# A nanobody on the helix and neighboring sheet of P-II

The surface covered by this nanobody, on the cyanobacterial nitrogen regulatory protein P-II, ran from an exposed helix across a short loop to the adjoining β-strands. It offered charged and polar side chains along the helix and a more hydrophobic patch beside it. All structures and outcomes described here were computed, with each design judged at its predicted interface, and none was measured.

Target sequence: MQAVKRIEIVSDSVESHKIIKVLESVGVLNYTVIRNVIGKGVRGTNSGDLDMSMLENDYVIAFFLEEKTKSLVEKLKPVTKKFGGVCYISDAMAIHAVQSISS

Starting nanobody: QVQLVESVGGLVQPGDSLRLSCAASGPGASSVPLAWFRQVPGKEREFVSHIGLTGVALYADSVEGRFTISRDSAKRTVYLQMNTLAPEDTAAYYCAALKPFALSYNSAADYDSWGQGTLVTVSS

Backbone model:
Amino acid sequence: MQAVKRIEIVSDSVESHKIIKVLESVGVLNYTVIRNVIGKGVRGTNSGDLDMSMLENDYVIAFFLEEKTKSLVEKLKPVTKKFGGVCYISDAMAIHAVQSISS
Amino acid sequence: QVQLVESVGGLVQPGDSLRLSCAASGPGASSVPLAWFRQVPGKEREFVSHIGLTGVALYADSVEGRFTISRDSAKRTVYLQMNTLAPEDTAAYYCAALKPFALSYNSAADYDSWGQGTLVTVSS
Repeated sequence: MQAVKRIEIVSDSVESHKIIKVLESVGVLNYTVIRNVIGKGVRGTNSGDLDMSMLENDYVIAFFLEEKTKSLVEKLKPVTKKFGGVCYISDAMAIHAVQSISS
Repeated sequence: QVQLVESVGGLVQPGDSLRLSCAASGPGASSVPLAWFRQVPGKEREFVSHIGLTGVALYADSVEGRFTISRDSAKRTVYLQMNTLAPEDTAAYYCAALKPFALSYNSAADYDSWGQGTLVTVSS
């Protein structure tokens, strides 16, 4: 087993593409994208905006080693600040961890 | 499993350019990040370059600025443009596909599918 970090990001479909490019740029190359999810957020009241429940949202989940955390957060901040979106980083244990070796 | 086939390499002079290609086929071939490694006999495989599914490229320090990795629009072929070749670039070059759930990208252990390799010789 190996200790890893998990990041979870909910955003609209336009922003998810930019998020995936950020992941790849820091070397986080295995991620899952779940498209066409319905998200209930607190972006305004949604009760006053007609597009919340009908918005096309994507859910991005990725796992990475702790050493990537700083560079990932730094590169994600401008993307999420400009377009909105929620990023959560948590601790996880990988059961099928790939051990890096020189061979 | 993804199948990978490299183009024929070659013998070139210092300062020359060479372009390698790698054709990927099989289930999921367009959905997996691809990389180039190289190996000098008696040494371990060395990371050269990686391209993600969005086209973002990563390079080893030794080749950055000289080599360019790219992938076609169908994501079935990856290319390595090698410019300003030097005798130190002489090696067998391998195309590789990243393991599912790999946590890094720059070690041979991160990859589970490999081409047969193609020889690039830069005369000294």

Residues are numbered sequentially along each chain, without an antibody numbering scheme. In the starting model, the binder's CDR2 lay along the helix: L53 and T54 hydrogen-bonded to target E24, while T54, V56 and L58 covered the stretch from target I20 to S25. Binder H50, L98 and Y105 gathered around target L29, and CDR3's L103 reached target V4, F63 and L65.

Each mutant was compared with the parent sequence, meaning the best design at that point. Mutations always refer to the binder.

## The helix contact and the flanks of CDR3

Upon V56→L, the complex with the target was predicted to form far less readily. The CDR2 valine had nestled against target K21, E24 and S25, whereas the leucine mutant could not be placed reliably. Both side chains are hydrophobic, but leucine reaches farther and branches one carbon later, so the likely problem was shape. V56 stayed.

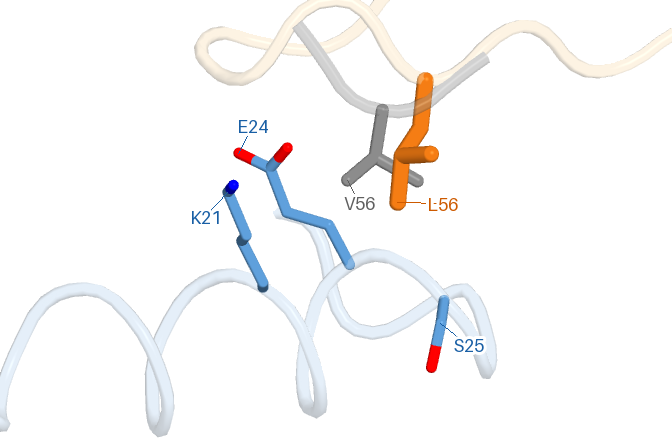
V56→L beside target K21, E24 and S25, with the old side chain in gray, the new one in orange and target residues in blue. These views use one predicted model apiece and draw its polar contacts as dashes; a bond that most other predictions lack is treated as absent in the text.

In a word, the predicted effect of A108→S was neutral. Neither alanine nor serine at this CDR3 position kept up any contact with the target, so the added hydroxyl had no evident partner there. The parent sequence was unchanged.

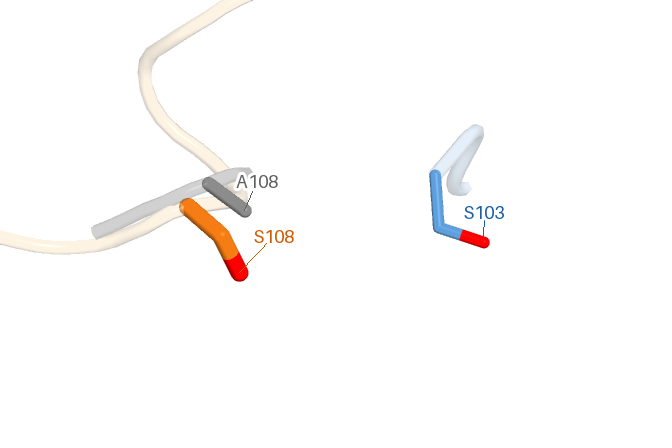
A108→S, shown with target S103.

The binder carrying L53→H + S107→W + D110→S underperformed the parent sequence in predicted binding. L53 in CDR2 had made a backbone hydrogen bond to target E24, while S107 and D110 in CDR3 had no lasting contacts. The mutant gave no dependable model of the complex. Histidine may have unsettled CDR2, or the added bulk and lost charge may have altered CDR3, but the effects could not be separated. None was kept.

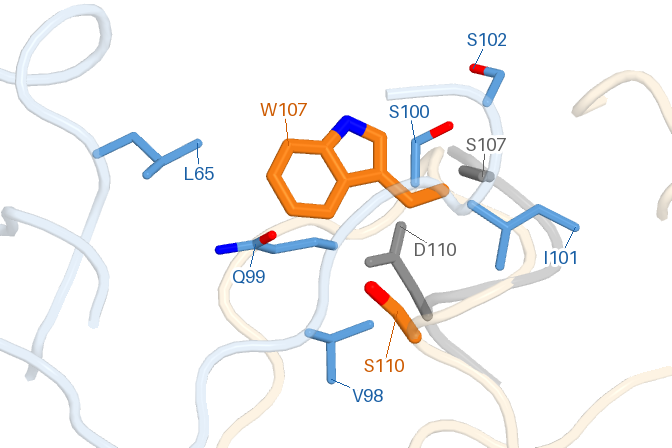
S107→W and D110→S, shown with target L65 and the segment from V98 to S102.

With G55→T + P100→Y + S107→Y, the modelled complex formed less readily. Position 55 in CDR2 still only grazed target E24. In CDR3, Y100 lost the proline's light touch on target N30, and Y107 found no steady partner. Binder T54 also lost its backbone hydrogen bond to target K21. Glycine allows backbone angles that threonine disfavors, so the neighboring change might have strained the turn, though it was not tested alone. The parent sequence stood.

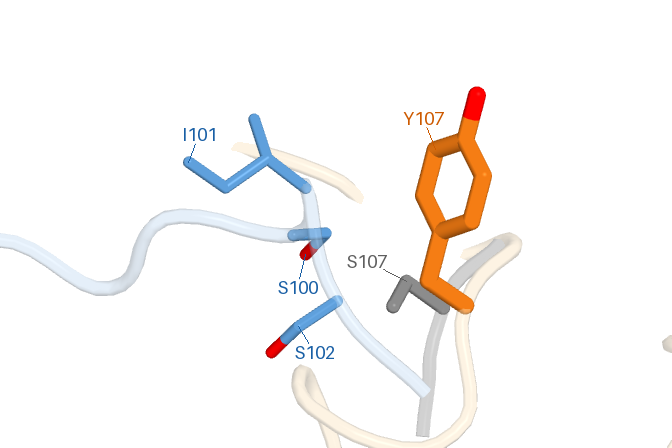
S107→Y, shown with target S100, I101 and S102.

## Around target L29 and the two sides of the site

The one-word summary of the prediction for L98→A was better. The CDR3 leucine had rested against target L29, and alanine merely brushed it. Trimming a hydrophobic contact usually costs something, so the contacts did not explain the gain, although the smaller residue may have let the loop settle more comfortably. This mutant became the parent sequence.

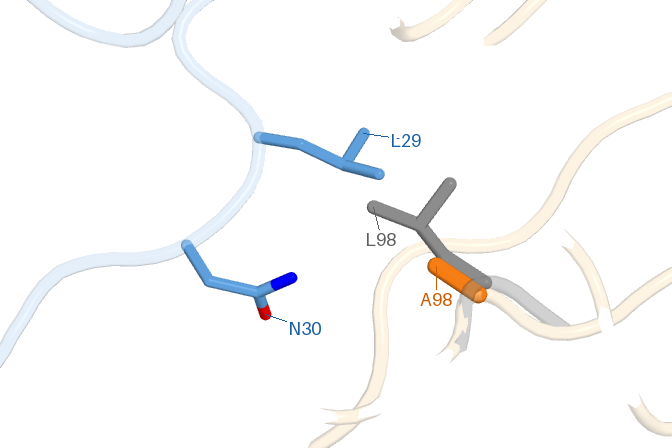
L98→A beside target L29 and N30.

Carrying T54→Y + L103→W + S104→H, the binder was predicted to outperform the parent sequence. In CDR2, Y54 gave up threonine's contacts with target K21 and one of its hydrogen bonds to E24. It kept the backbone bond to E24 and its contact with I20, and reached target H17 and Y31. In CDR3, W103 retained leucine's partners, target V4, F63 and L65, and added F64 and A94. H104 lay against target L65, which serine had only skimmed.

Elsewhere, new backbone hydrogen bonds joined binder V56 to target E24 and binder A102 to target N30, while binder H50 left target L29. Broad rings can bury more nonpolar surface than the residues they replaced, which plausibly helped on both sides of the site. No single mutation could claim the gain, and all three were carried forward.

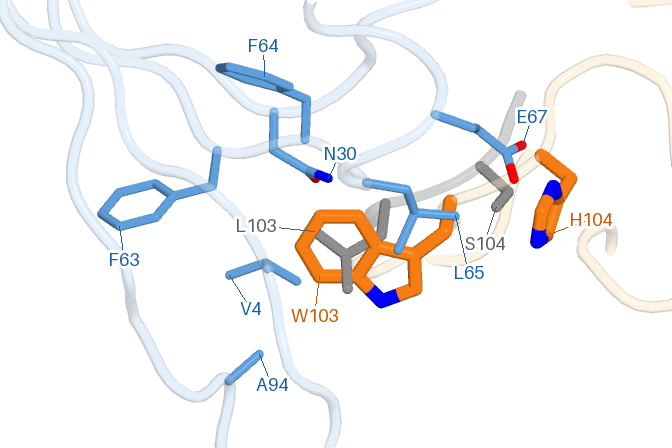
L103→W and S104→H among target V4, N30, F63, F64, L65, E67 and A94.

Upon Y54→R, complex formation was predicted to be far less favorable. Tyrosine had lain against target H17, I20 and Y31, and with arginine no convincing pose emerged. Target E24 might seem to invite a positive charge, but target K21 was also close, and a flexible, charged chain was probably a poor substitute for a ring on that surface. Y54 was retained.

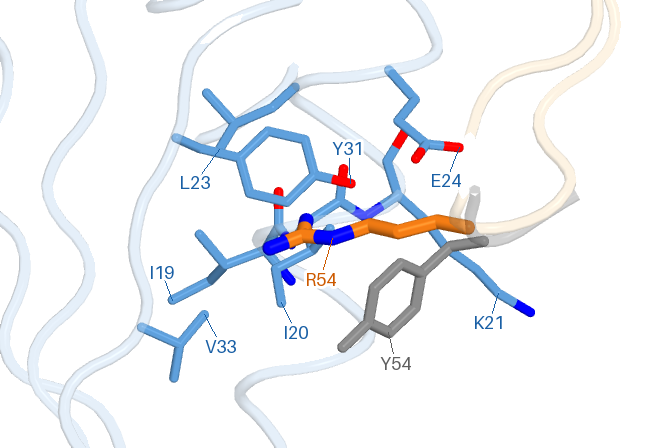
Y54→R laid onto the parent's pose, with target I20, K21, E24 and Y31 among the residues drawn.

## The CDR3 rim and the helix face

For P100→S + F101→W + A108→P, the computed verdict was neutral. Serine touched target N30 as lightly as proline had, and position 108 remained out of steady contact. W101 exchanged phenylalanine's glancing contacts with target N30 and A97 for a firmer one with H96. That contact at the rim brought no net benefit in this combination, and the parent sequence stayed as it was.

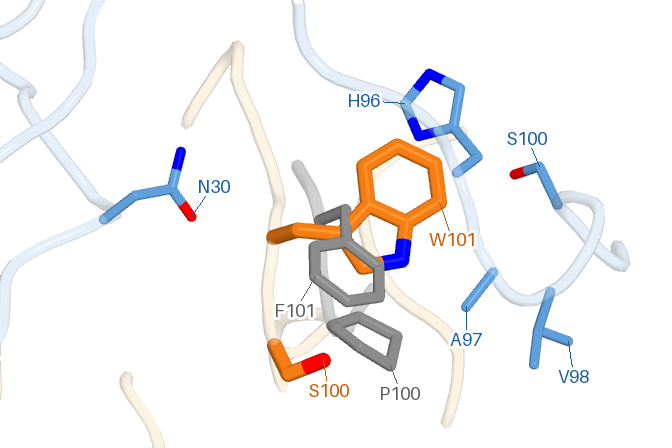
F101→W and P100→S near target N30, H96, A97 and V98.

The binder bearing V56→Y fell far short of the parent sequence in predicted binding. Valine had fitted against target K21, E24 and S25 while its backbone bonded to E24, but the tyrosine mutant had no trustworthy pose. Together with the leucine result, this suggested that CDR2 ran too close to the helix here to accept a longer side chain. V56 was kept again.

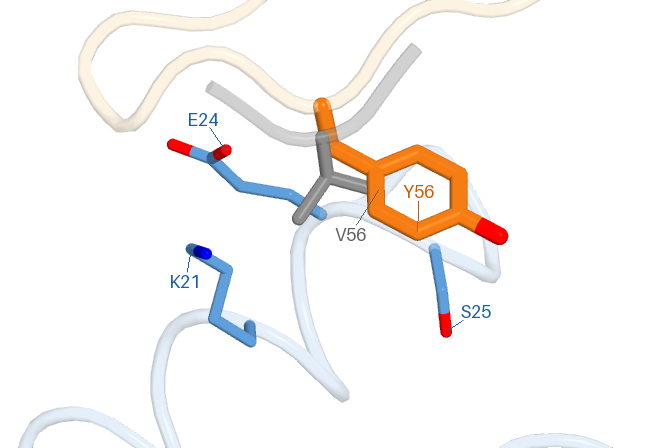
V56→Y beside target K21, E24 and S25.

## The sheet patch and the adjoining loop

After A57→T + A102→S + W103→I, the complex was expected to form far less readily. A57 in CDR2 had no regular target partner, but A102 had supplied the backbone bond to target N30, and W103 had spanned target V4, F63, F64, L65 and A94. The mutant could not be docked with confidence. Isoleucine is hydrophobic but much smaller than tryptophan, making lost coverage a reasonable suspect, although the other mutations may have contributed. All three were dropped.

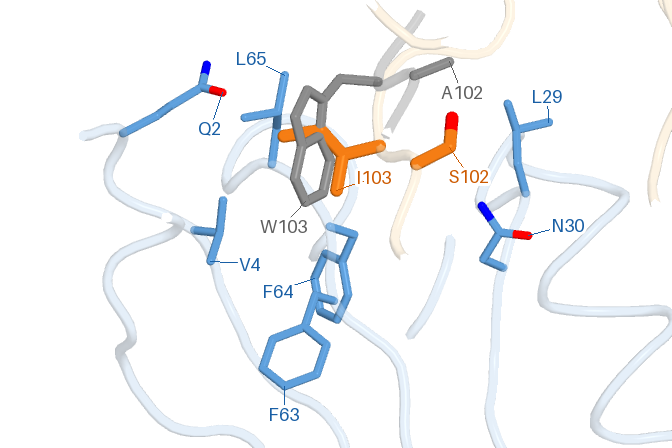
W103→I and A102→S among target V4, L29, N30, F63, F64 and L65.

Summed up in a word, the prediction for A98→L + F101→W + D112→G was better. Alanine had by then lost steady contact with the target, and leucine restored the hydrophobic contact with target L29. W101 only brushed target N30 and A97, as phenylalanine had, and position 112 in CDR3 stayed clear of the target.

Alanine had earlier beaten leucine at position 98. The preference may have shifted once the surrounding residues changed, or the gain may have come from the other mutations, perhaps through loop shape or the removal of a negative charge. This mutant became the parent sequence.

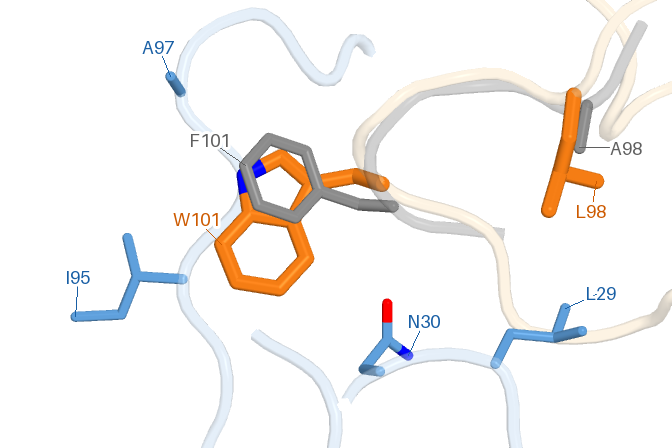
F101→W and A98→L near target L29, N30, I95 and A97.

The binder with Y54→T + W103→I + H104→N greatly underperformed the parent sequence in modelled binding. T54 recovered its original hydrogen bonds to target K21 and E24 but lost tyrosine's contacts with H17 and I20. I103 held target F63, F64 and L65 without reaching V4 or A94, and N104 still met L65. Binder H50 returned to target L29 and binder K99 gained a backbone bond to target N30, while binder V56 lost its bond to target E24.

The new hydrogen bonds apparently could not make up for removing the rings. Such bonds often add little at a protein surface, because they replace bonds to water. The parent sequence was retained.

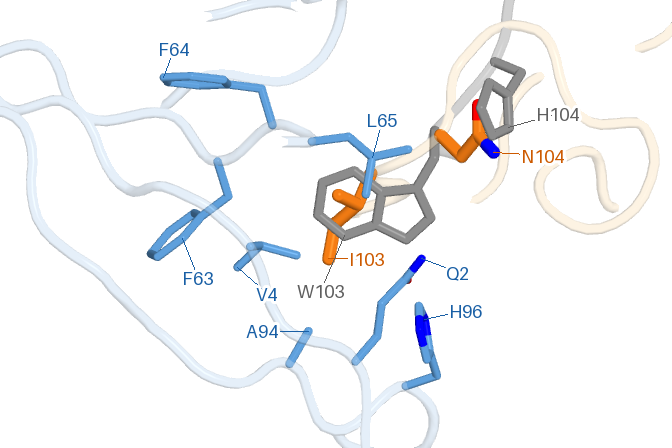
W103→I and H104→N against target V4, F63, F64, L65 and A94.

Upon W101→R + A102→T + Y105→K, the predicted complex formed far less readily. In the parent's CDR3, W101 had been peripheral, A102 had bonded to target N30, and Y105 had covered target G27 and L29. No reliable pose was found for the mutant. Lysine probably suited that uncharged loop less well than a flat ring, and threonine may have crowded the backbone bond, but neither idea was tested alone. Nothing was carried forward.

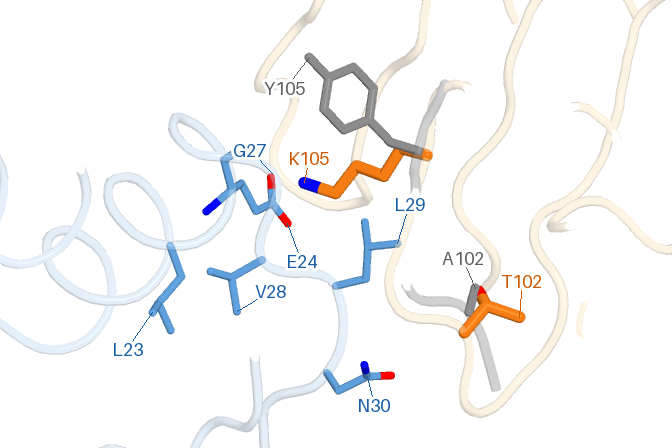
Y105→K and A102→T laid onto the parent's pose, near target G27, V28, L29 and N30.

## Along the helix and beside target L29

Put briefly, the predicted result of G55→K + L58→P + L98→F was far worse. G55 had skimmed target E24, L58 had leaned on target S25, and L98 had met target L29. The mutant's placement was too uncertain to read new contacts. Replacing glycine and introducing proline both restrict the backbone, which could have distorted CDR2, and phenylalanine may also have been too bulky at 98. The parent sequence remained.

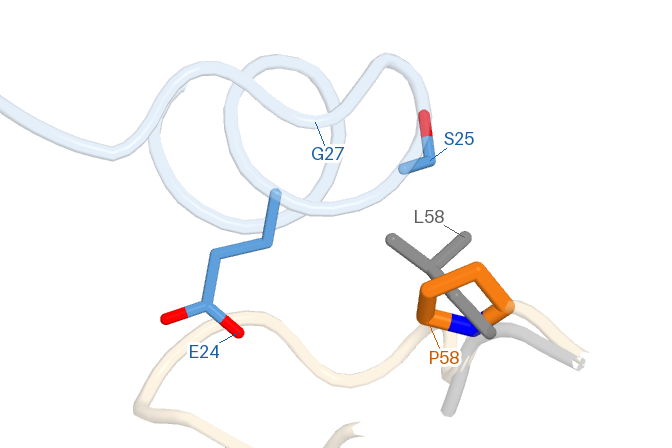
L58→P laid onto the parent's pose, beside target E24, S25 and G27.

Bearing Y54→W, the binder was computed to bind less well than the parent sequence. Tryptophan kept tyrosine's contacts with target H17 and I20 and the backbone bond to E24, and also pressed against E24 and Y31. The wider contact did not account for the decline. The larger ring may simply have fitted less comfortably, and Y54 stayed.

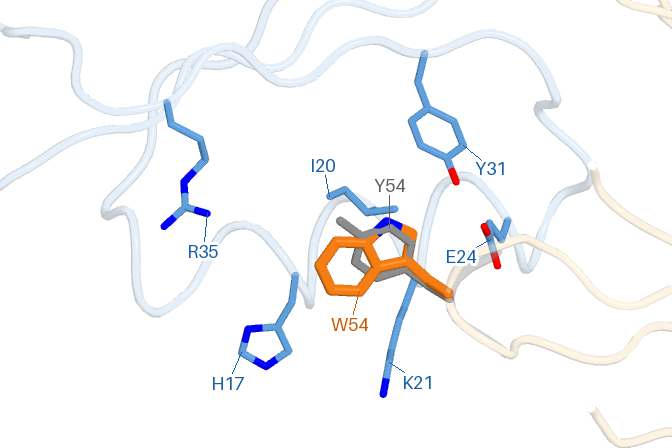
Y54→W among target H17, I20, K21, E24, Y31 and R35.

With L98→K, the complex was predicted to form less readily. Lysine still lay along target L29 and added a hydrogen bond to N30, but binder H104 lost its contact with target L65. The cost of partly burying a charge, or a small shift of CDR3, may have outweighed the new bond. L98 was kept.

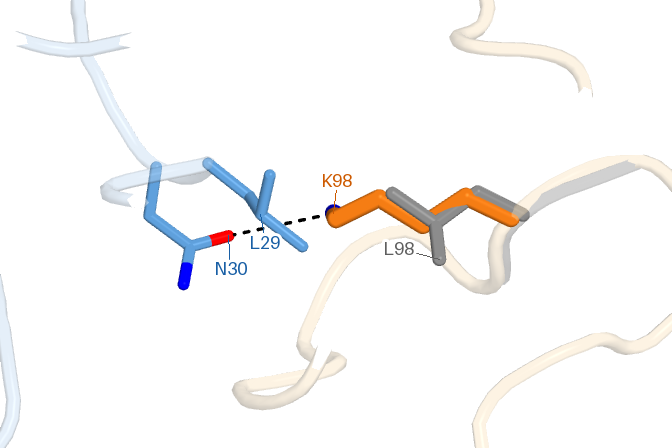
L98→K beside target L29 and N30.

## The complete interface

The best design was the parent sequence established by A98→L + F101→W + D112→G. Relative to the start, it carried T54→Y + F101→W + L103→W + S104→H + D112→G, with position 98 back at leucine. Its predicted binding was far better than that of the starting nanobody, though the modelled interface was only moderately confident.

Final nanobody: QVQLVESVGGLVQPGDSLRLSCAASGPGASSVPLAWFRQVPGKEREFVSHIGLYGVALYADSVEGRFTISRDSAKRTVYLQMNTLAPEDTAAYYCAALKPWAWHYNSAADYGSWGQGTLVTVSS

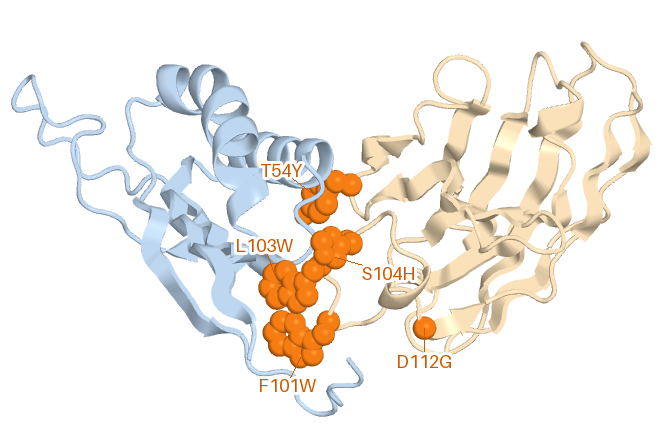
The whole final complex, with the target in pale blue, the binder in pale orange and the side chains that differ from the start as orange spheres.

Along the helix, the predictions favored a compact valine at binder position 56 and tyrosine at 54 against target H17 and I20. The backbones of binder residues 53, 54 and 56 bonded to target E24, and binder L58 covered target S25.

On the sheet, they favored designs with a broad tryptophan at binder position 103, spanning target V4, F63, F64, L65 and A94, and H104 beside it, though neither was tested alone. Between these regions, binder A102 made a backbone bond to target N30, while binder Y105 and L98 covered target L29. Position 98 did best with an uncharged aliphatic residue, either alanine or leucine depending on the accompanying sequence.

The predictions argued against leucine or tyrosine at 56, arginine or tryptophan at 54, and lysine at 98. Less directly, they disfavored combinations that shrank W103, replaced Y105 or restricted the CDR2 backbone. Overall, they favored well-fitted rings and small hydrophobic side chains around a set of backbone hydrogen bonds, and extra contacts alone did not reliably help.